# Fitting a minibinder to an S24/S26 family peptidase

This site on an S24/S26 family peptidase from Bacillota poses a problem of mixed chemistry. Its strands and a neighbouring helix expose aromatic and aliphatic side chains among glutamines and charged residues. A binder has to cover the nonpolar surface while leaving the polar groups either water or a hydrogen-bond partner.

Target sequence: MKQTGNIEQCLKDMGFAVVPISGTSMWPLLKEGKSQVQLVSGRTKQLKKGDIVLYRRKDGTLVLHRIIKIVKNNTYLVCGDHQWKSEEQIREDQILAAAQGFFINGRYIDEKIWWYRLYQKIWNGNLTIRRCCLAFLRLTGLEKKSLK

Starting binder, 67 residues: QKPKEPYTVLVIFKRNGKIEHETIEVDASSDEEAYEKALEKSGEDRVFLIINGNVYYYPGGVTFELQ

Predicted starting complex, target first:
Amino acid sequence: MKQTGNIEQCLKDMGFAVVPISGTSMWPLLKEGKSQVQLVSGRTKQLKKGDIVLYRRKDGTLVLHRIIKIVKNNTYLVCGDHQWKSEEQIREDQILAAAQGFFINGRYIDEKIWWYRLYQKIWNGNLTIRRCCLAFLRLTGLEKKSLK
Amino acid sequence: QKPKEPYTVLVIFKRNGKIEHETIEVDASSDEEAYEKALEKSGEDRVFLIINGNVYYYPGGVTFELQ
């Protein structure tokens, strides 16, 4: 049943792909085994702060993280939602696709829906605030409960 | 004998350059049975199915894995 597909070929052929979430780096929005992301390739030249992007690291690894800042010469600072340490100097040519929407709890959530925009503004507007929120969630045990 | 359970399957299509979604319900005793029934109930323009958190790329019936 399960078989590894070629995300890059799918994006080339179809202009979009739906992929499952692996790992915890995009928690709390996206949960491994429960969430999926709808990615589109046509937006890689229209990226903005707050967009979630699929990019390839120099070692060939595909990663799904959020743009925290756009830097000169069309390079990007990215960070997973579960992290507060960013990855620097991501170039536009490393970016394969951007998220258009999400499948959460069996429902499609367009990136333009109001509560997601509020989440994006609050959670991803200031990494120091995020770090404090994450510390609180860890201290109360809510992070551990949610990650299960 | 496994009892059949209701499955809610998300179906993703691409029509005229637009990405569309719908849900269908099937009764199945396994993810594999749900997949086969979803293929029967959905149109030929389906591209992905989401069943129990797993994504199937149609045509081909494969899932994508992100590292």

Every structure and binding effect here is computed, not measured. Each mutant carries two replacements and is compared with the template, the best design so far. Target residues are always marked as such, and all others belong to the binder.

## The sheet face and its borders

The first mutant combines I50K in strand 3 with Y56F in strand 4, and predicted affinity falls sharply. In the template, I50 rests against target Q36 and F103, while Y56 has no stable contact. The mutant cannot be placed reliably on the target. Burying a lysine charge beside a phenyl ring is a plausible cost, although Y56F may contribute.

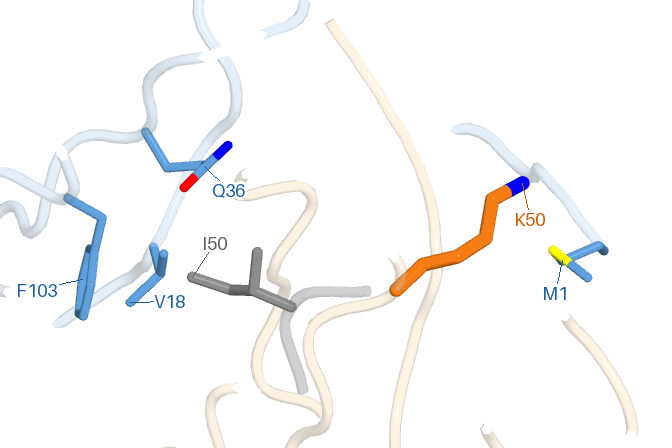
I50K overlaid on the template's pose, with the old side chain gray, the new one orange, and target V18, Q36 and F103 blue. Only one of the repeated predictions is pictured each time, with dashes for its possible hydrogen bonds; a bond that most other predictions lack is treated as absent in the text.

I19R with I50A underperforms badly in silico. I19, in strand 2, normally lies against target F16 and Q38, so both replacements remove an isoleucine from the interface. No dependable pose emerges, and lost nonpolar coverage is only an inference.

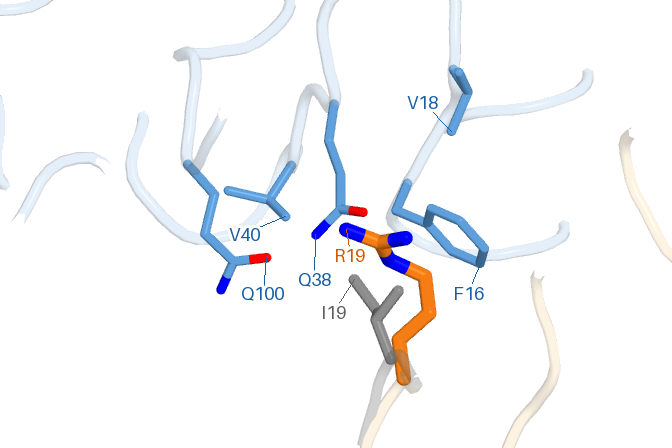
I19R overlaid on the template's pose, near target F16, Q38 and V40.

With R46Q and L66M, predicted affinity increases. R46 in strand 3 has no lasting partner, whereas Q46 meets target M14. F48 also reaches that methionine, while V47 leaves target M14 and F16. In the C-terminal tail, M66 keeps leucine's contact with target L64 and backbone hydrogen bond to target S22, and adds target V19 and L54. Flexible methionine may fit this nonpolar patch better, but either replacement could be responsible. Both enter the template.

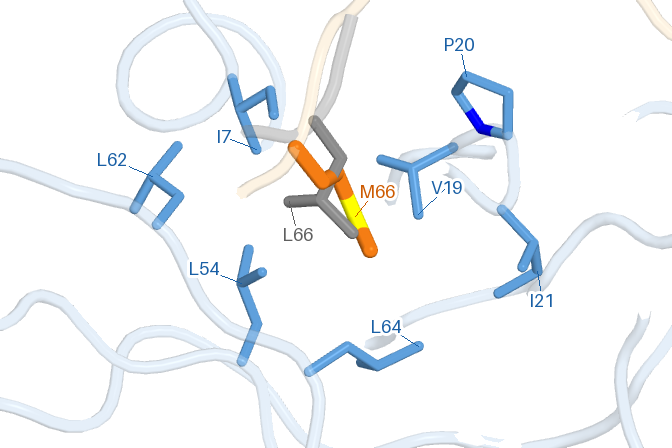
L66M among target V19, L54 and L64.

H21Y with Q46K is predicted to be deleterious. H21, in strand 2, hydrogen-bonds to target Q38 and sits against target F103 and Y108. Tyrosine keeps these aromatic neighbours and reaches target R107, but loses the bond. K46 gives up target M14, and both I12 and I19 slip off target F16.

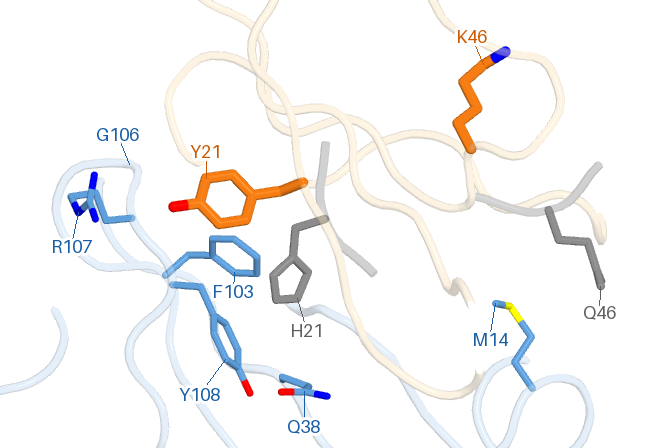
H21Y and Q46K with target M14, Q38, F103 and Y108.

When H21Y is paired with G53D, predicted affinity decreases. In the loop after strand 3, D53 retains the backbone hydrogen bond to target Q36 and adds contact with target K34. Y21 again lacks the bond to target Q38, suggesting that tyrosine cannot put a polar atom where the smaller histidine ring does.

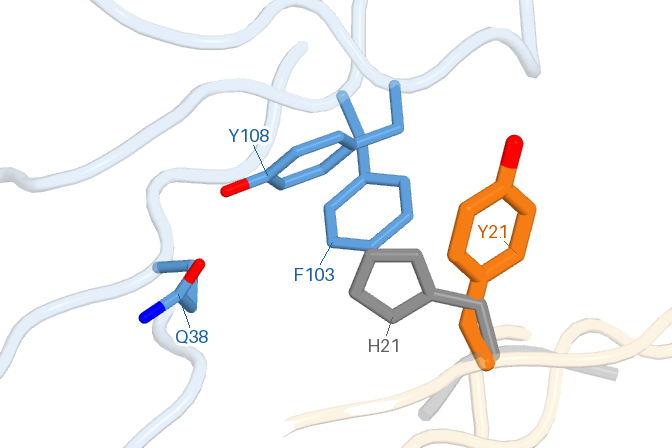
H21Y beside target Q38, F103 and Y108.

## The tail and the strands facing target F16

V62A with Q67E is predicted to be neutral. Alanine in strand 5 touches target Q3 as valine does. The terminal glutamate trades contact with target T61 and a backbone hydrogen bond to target L62 for a salt bridge with target R57. The exchange may roughly balance, and the template stays unchanged.

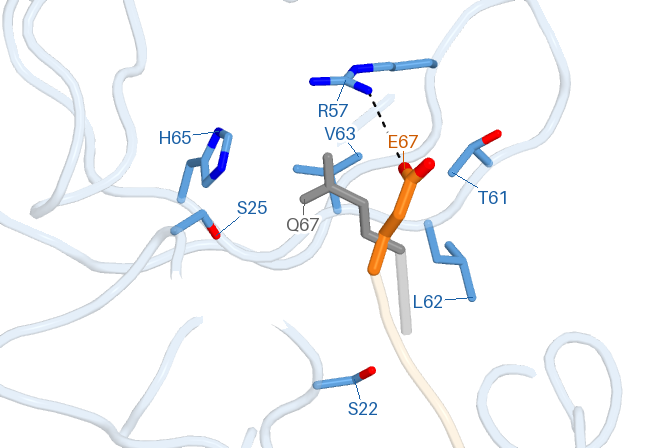
Q67E with target R57, T61 and L62.

Predicted affinity falls steeply for F13D with N54Q. Position 13 in strand 1 only grazes target F16 with either side chain, and position 54 in strand 4 makes no consistent contact. The H21 bond to target Q38 disappears, but the contacts hardly explain so large an effect. Aspartate, a poor strand former, may disturb the binder's own sheet.

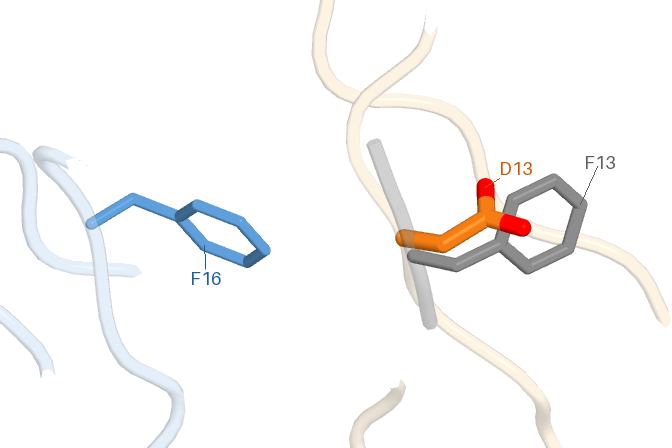
F13D near target F16.

The mutant carrying Q46F and M66W strongly underperforms in silico. F46 does not hold target M14. W66 keeps target S22 and L64 but exchanges target V19 and L54 for target P20, I21 and L62, with a hydrogen bond to the proline's backbone. Elsewhere, I12 loses target F16 and H21 its bond to target Q38. The bulky rings may shift the binder at the expense of its sheet contacts.

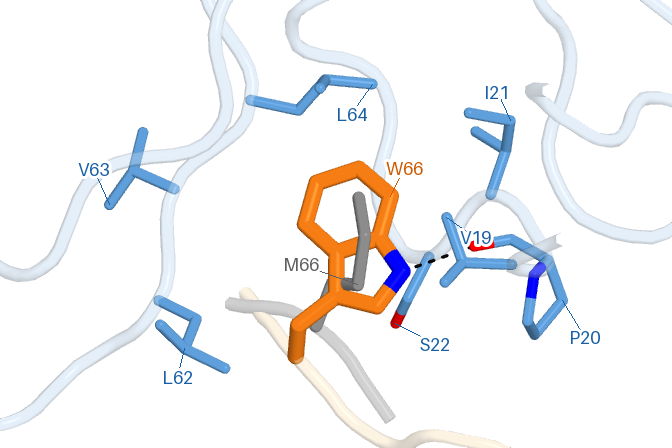
M66W among target P20, I21, S22, L62 and L64.

I12L with I50V is predicted to be strongly deleterious. I12, in strand 1, nestles among target F16, V18 and F103, and leucine keeps them all while adding target Q38. Valine, one carbon shorter than I50, still reaches target Q36 but not target F103. The H21 bond to target Q38 is also lost. Both replacements preserve hydrophobicity, so exact shape probably matters here.

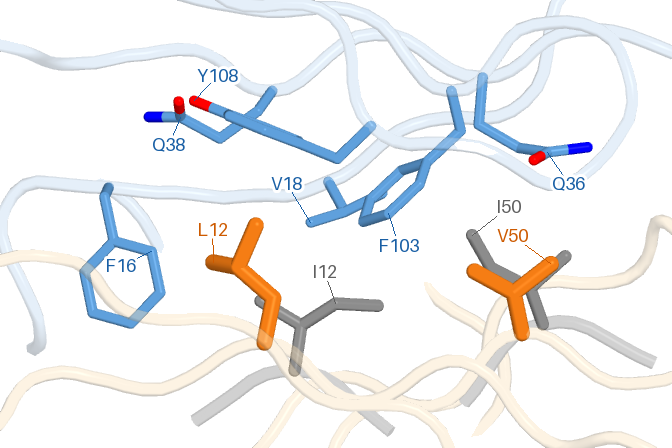
I12L and I50V with target F16, V18, Q36, Q38 and F103.

For K14N with E65R, predicted affinity decreases. K14, in strand 1, lies along target F16 and hydrogen-bonds to the backbone of target M14. Asparagine keeps the ring contact but seems too short to make the bond. Position 65 in strand 5 remains marginal, brushing target T4 instead of target K2 and I7.

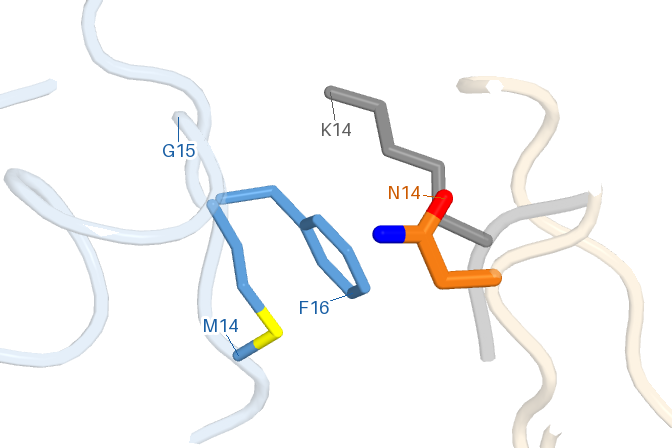
K14N beside target M14, G15 and F16.

Combining L10E with F48G makes predicted affinity fall a long way. L10, in strand 1, leans on target F103, and F48, in strand 3, spans target C10, M14, F16, A17 and V18. The mutant has no trustworthy pose. Glycine removes the ring that bridges the target's helix and strand, and glutamate brings charge to a nonpolar contact, so either could be costly.

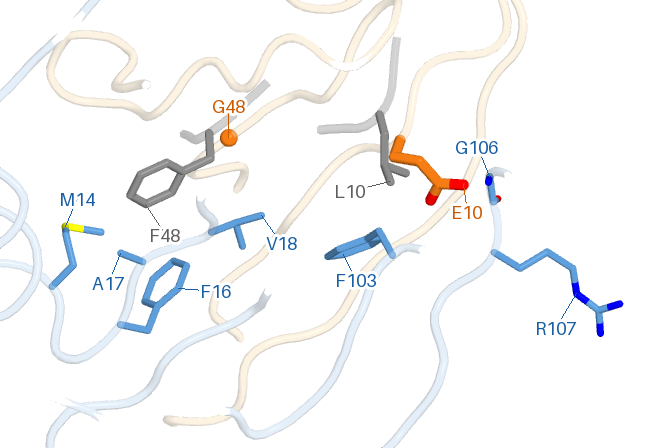
F48G and L10E with target M14, F16, V18 and F103.

F13Y with I19N underperforms in silico. Y13 loses an already faint contact with target F16. N19 still meets that ring but no longer target Q38, which also loses its bond from H21. A small polar amide may replace isoleucine's surface poorly, although the effect of F13Y cannot be separated.

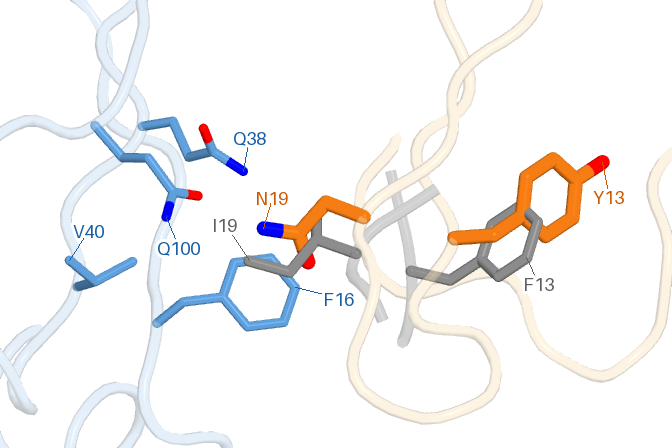
I19N and F13Y with target F16, Q38 and V40.

The pair L10M and F48M is predicted to be deleterious. M10 preserves the contact with target F103. M48 covers target F16, A17 and V18 on the strand but releases target C10 and M14 on the helix. A narrow chain apparently cannot span what a broad ring does.

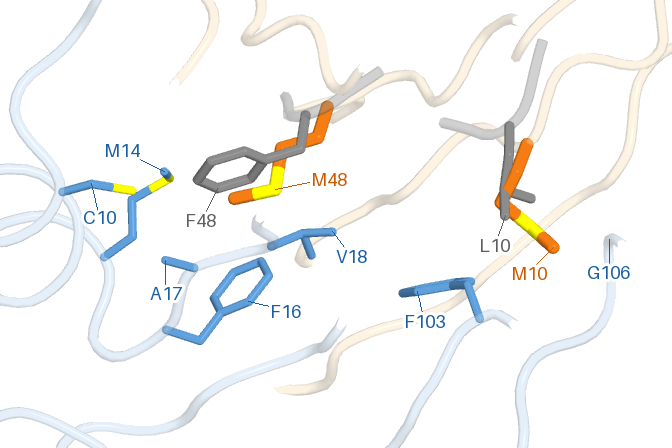
F48M and L10M with target C10, M14, F16, V18 and F103.

With I12H and I50F, predicted affinity decreases greatly. Both template isoleucines touch target F103, and the mutant finds no well-defined binding position. Rigid rings may crowd this space, and histidine would also bring polar atoms against target F16 and V18.

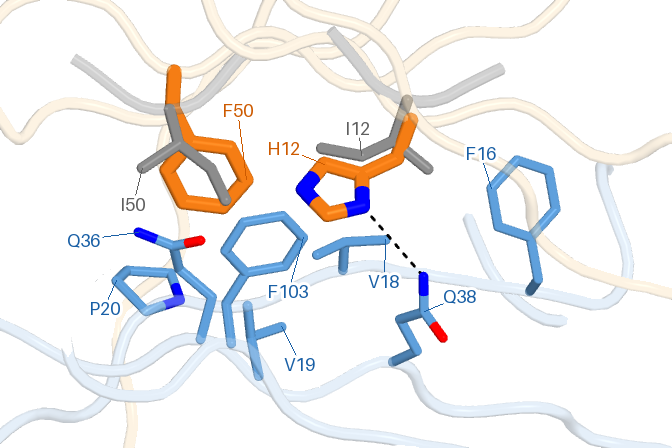
I12H and I50F with target F16, V18, Q36 and F103.

## The edge strand and the rim of the site

P59K with E65G outperforms the template in silico. P59 in strand 4 has no regular partner, whereas K59 forms a salt bridge with target D13 on the helix. E65 only skims target K2 and I7, but G65 pairs its backbone with those of target Q3 and G5. The tail rearranges as well: F64 trades target I7 for target T4, and M66 leaves target V19 and gains target C10. The charge pair, glycine's freedom to approach the target's N-terminal segment, or both may explain the gain. This mutant becomes the template.

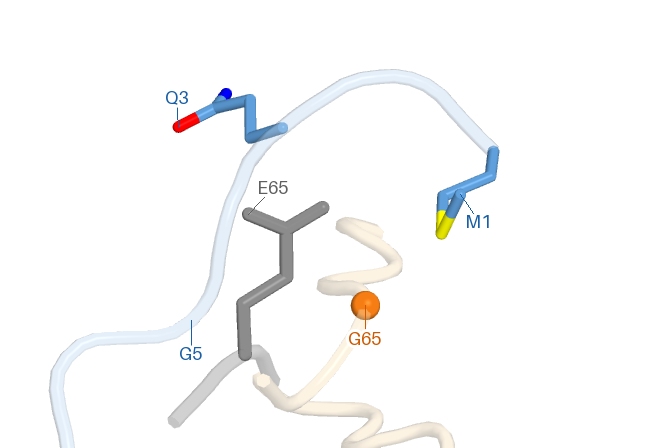
E65G with target M1, Q3 and G5, the earlier binder overlaid on the new pose.

G53N with T63V leaves predicted affinity about the same. N53 keeps the backbone bond to target Q36, bonds to it through the side chain too, and touches target G33 and K34. Position 63 in strand 5 stays at the fringe, near target Q3. The added contacts bring no net benefit, and neither replacement is kept.

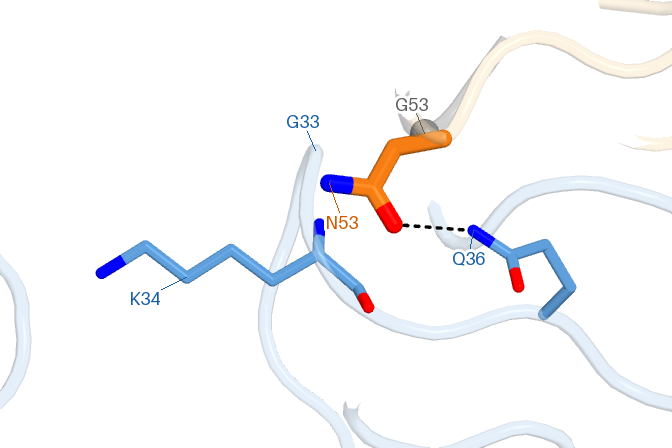
G53N beside target G33, K34 and Q36.

Predicted affinity falls with L10V and T63S. V10 still touches target F103, while S63 loses threonine's glancing contacts with the target's N-terminus. V62 and G65 both let go of target Q3, and H21 loses its bond to target Q38. Serine favors strands less than threonine does and may loosen the edge pairing, though valine's share is unknown.

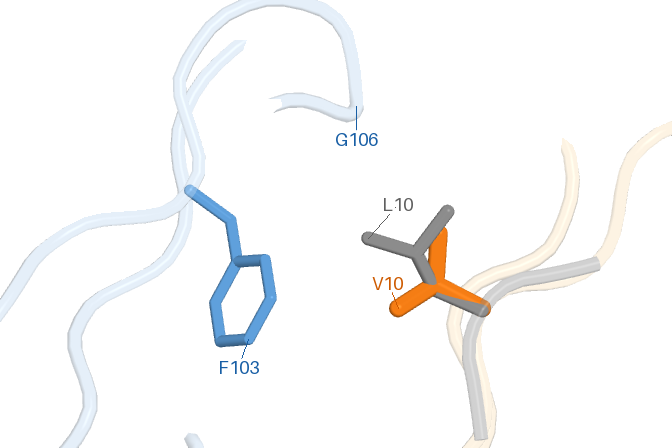
L10V near target F103 and G106.

L10T with G53N is predicted to be neutral and is not carried forward. T10 maintains contact with target F103, and N53 hydrogen-bonds to target Q36 and the backbone of target G33. Meanwhile I19 and H21 disengage from target Q38. Threonine resembles valine in shape, so either position 10 tolerates a small branched residue or N53 compensates for it.

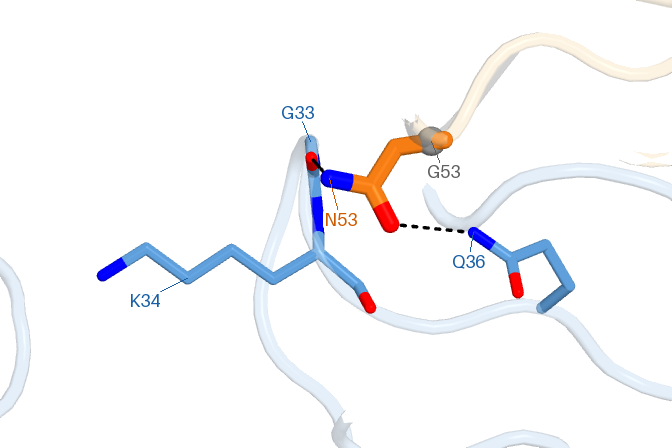
G53N in the mutant that also carries L10T, with target G33, K34 and Q36.

G53N with V62K performs on a par with the template in silico and is not adopted. N53 makes the same bonds as in the previous mutant, K62 loses valine's contact with target Q3, and I19 and H21 again leave target Q38. Losing the H21 bond therefore does not always lower predicted affinity.

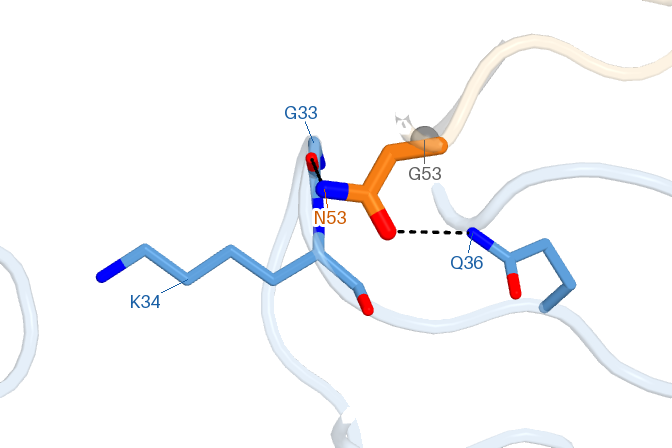
G53N in the mutant that also carries V62K, with target G33, K34 and Q36.

## The whole interface

The best design carries R46Q, P59K, E65G and L66M. It far outperforms the starting binder in silico, and its interface is modelled with confidence.

Final binder: QKPKEPYTVLVIFKRNGKIEHETIEVDASSDEEAYEKALEKSGEDQVFLIINGNVYYYKGGVTFGMQ

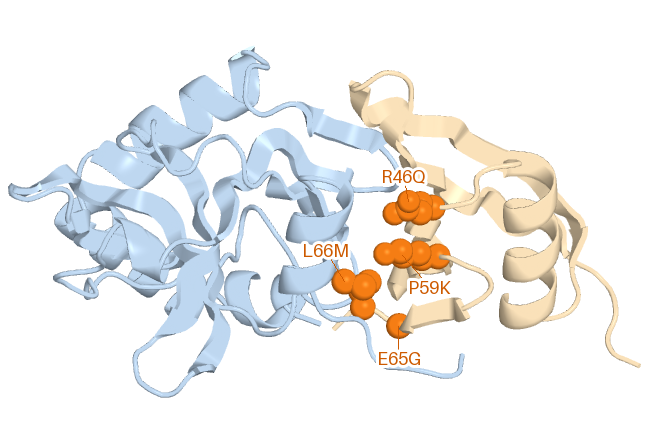
The final complex, with the target pale blue, the binder pale orange, and side chains that differ from the start as orange spheres.

The predictions favor a closely fitted nonpolar sheet face over target F16, V18 and F103: isoleucine at 12, 19 and 50, and phenylalanine at 48 to reach the target's helix as well. Mutants that add charge or polarity to these positions, or change their shape, all underperform in silico. Because replacements come in pairs, each individual preference remains an inference.

Around that core, the predictions favor polar groups with suitable reach: lysine at 14 for the backbone of target M14, histidine at 21 for target Q38, glutamine at 46 against target M14, and lysine at 59 for target D13. At the edge they favor glycine at 65, paired with the target's backbone, and flexible methionine at 66, which ends up against target G5, I7 and C10.

Positions 53, 62 and 67 accept some variation without predicted gain, while 10 and 63 give mixed results. The predictions argue against tyrosine at 21, against large rings at 46 and 66 together, and against disturbing F13, even though it scarcely meets the target.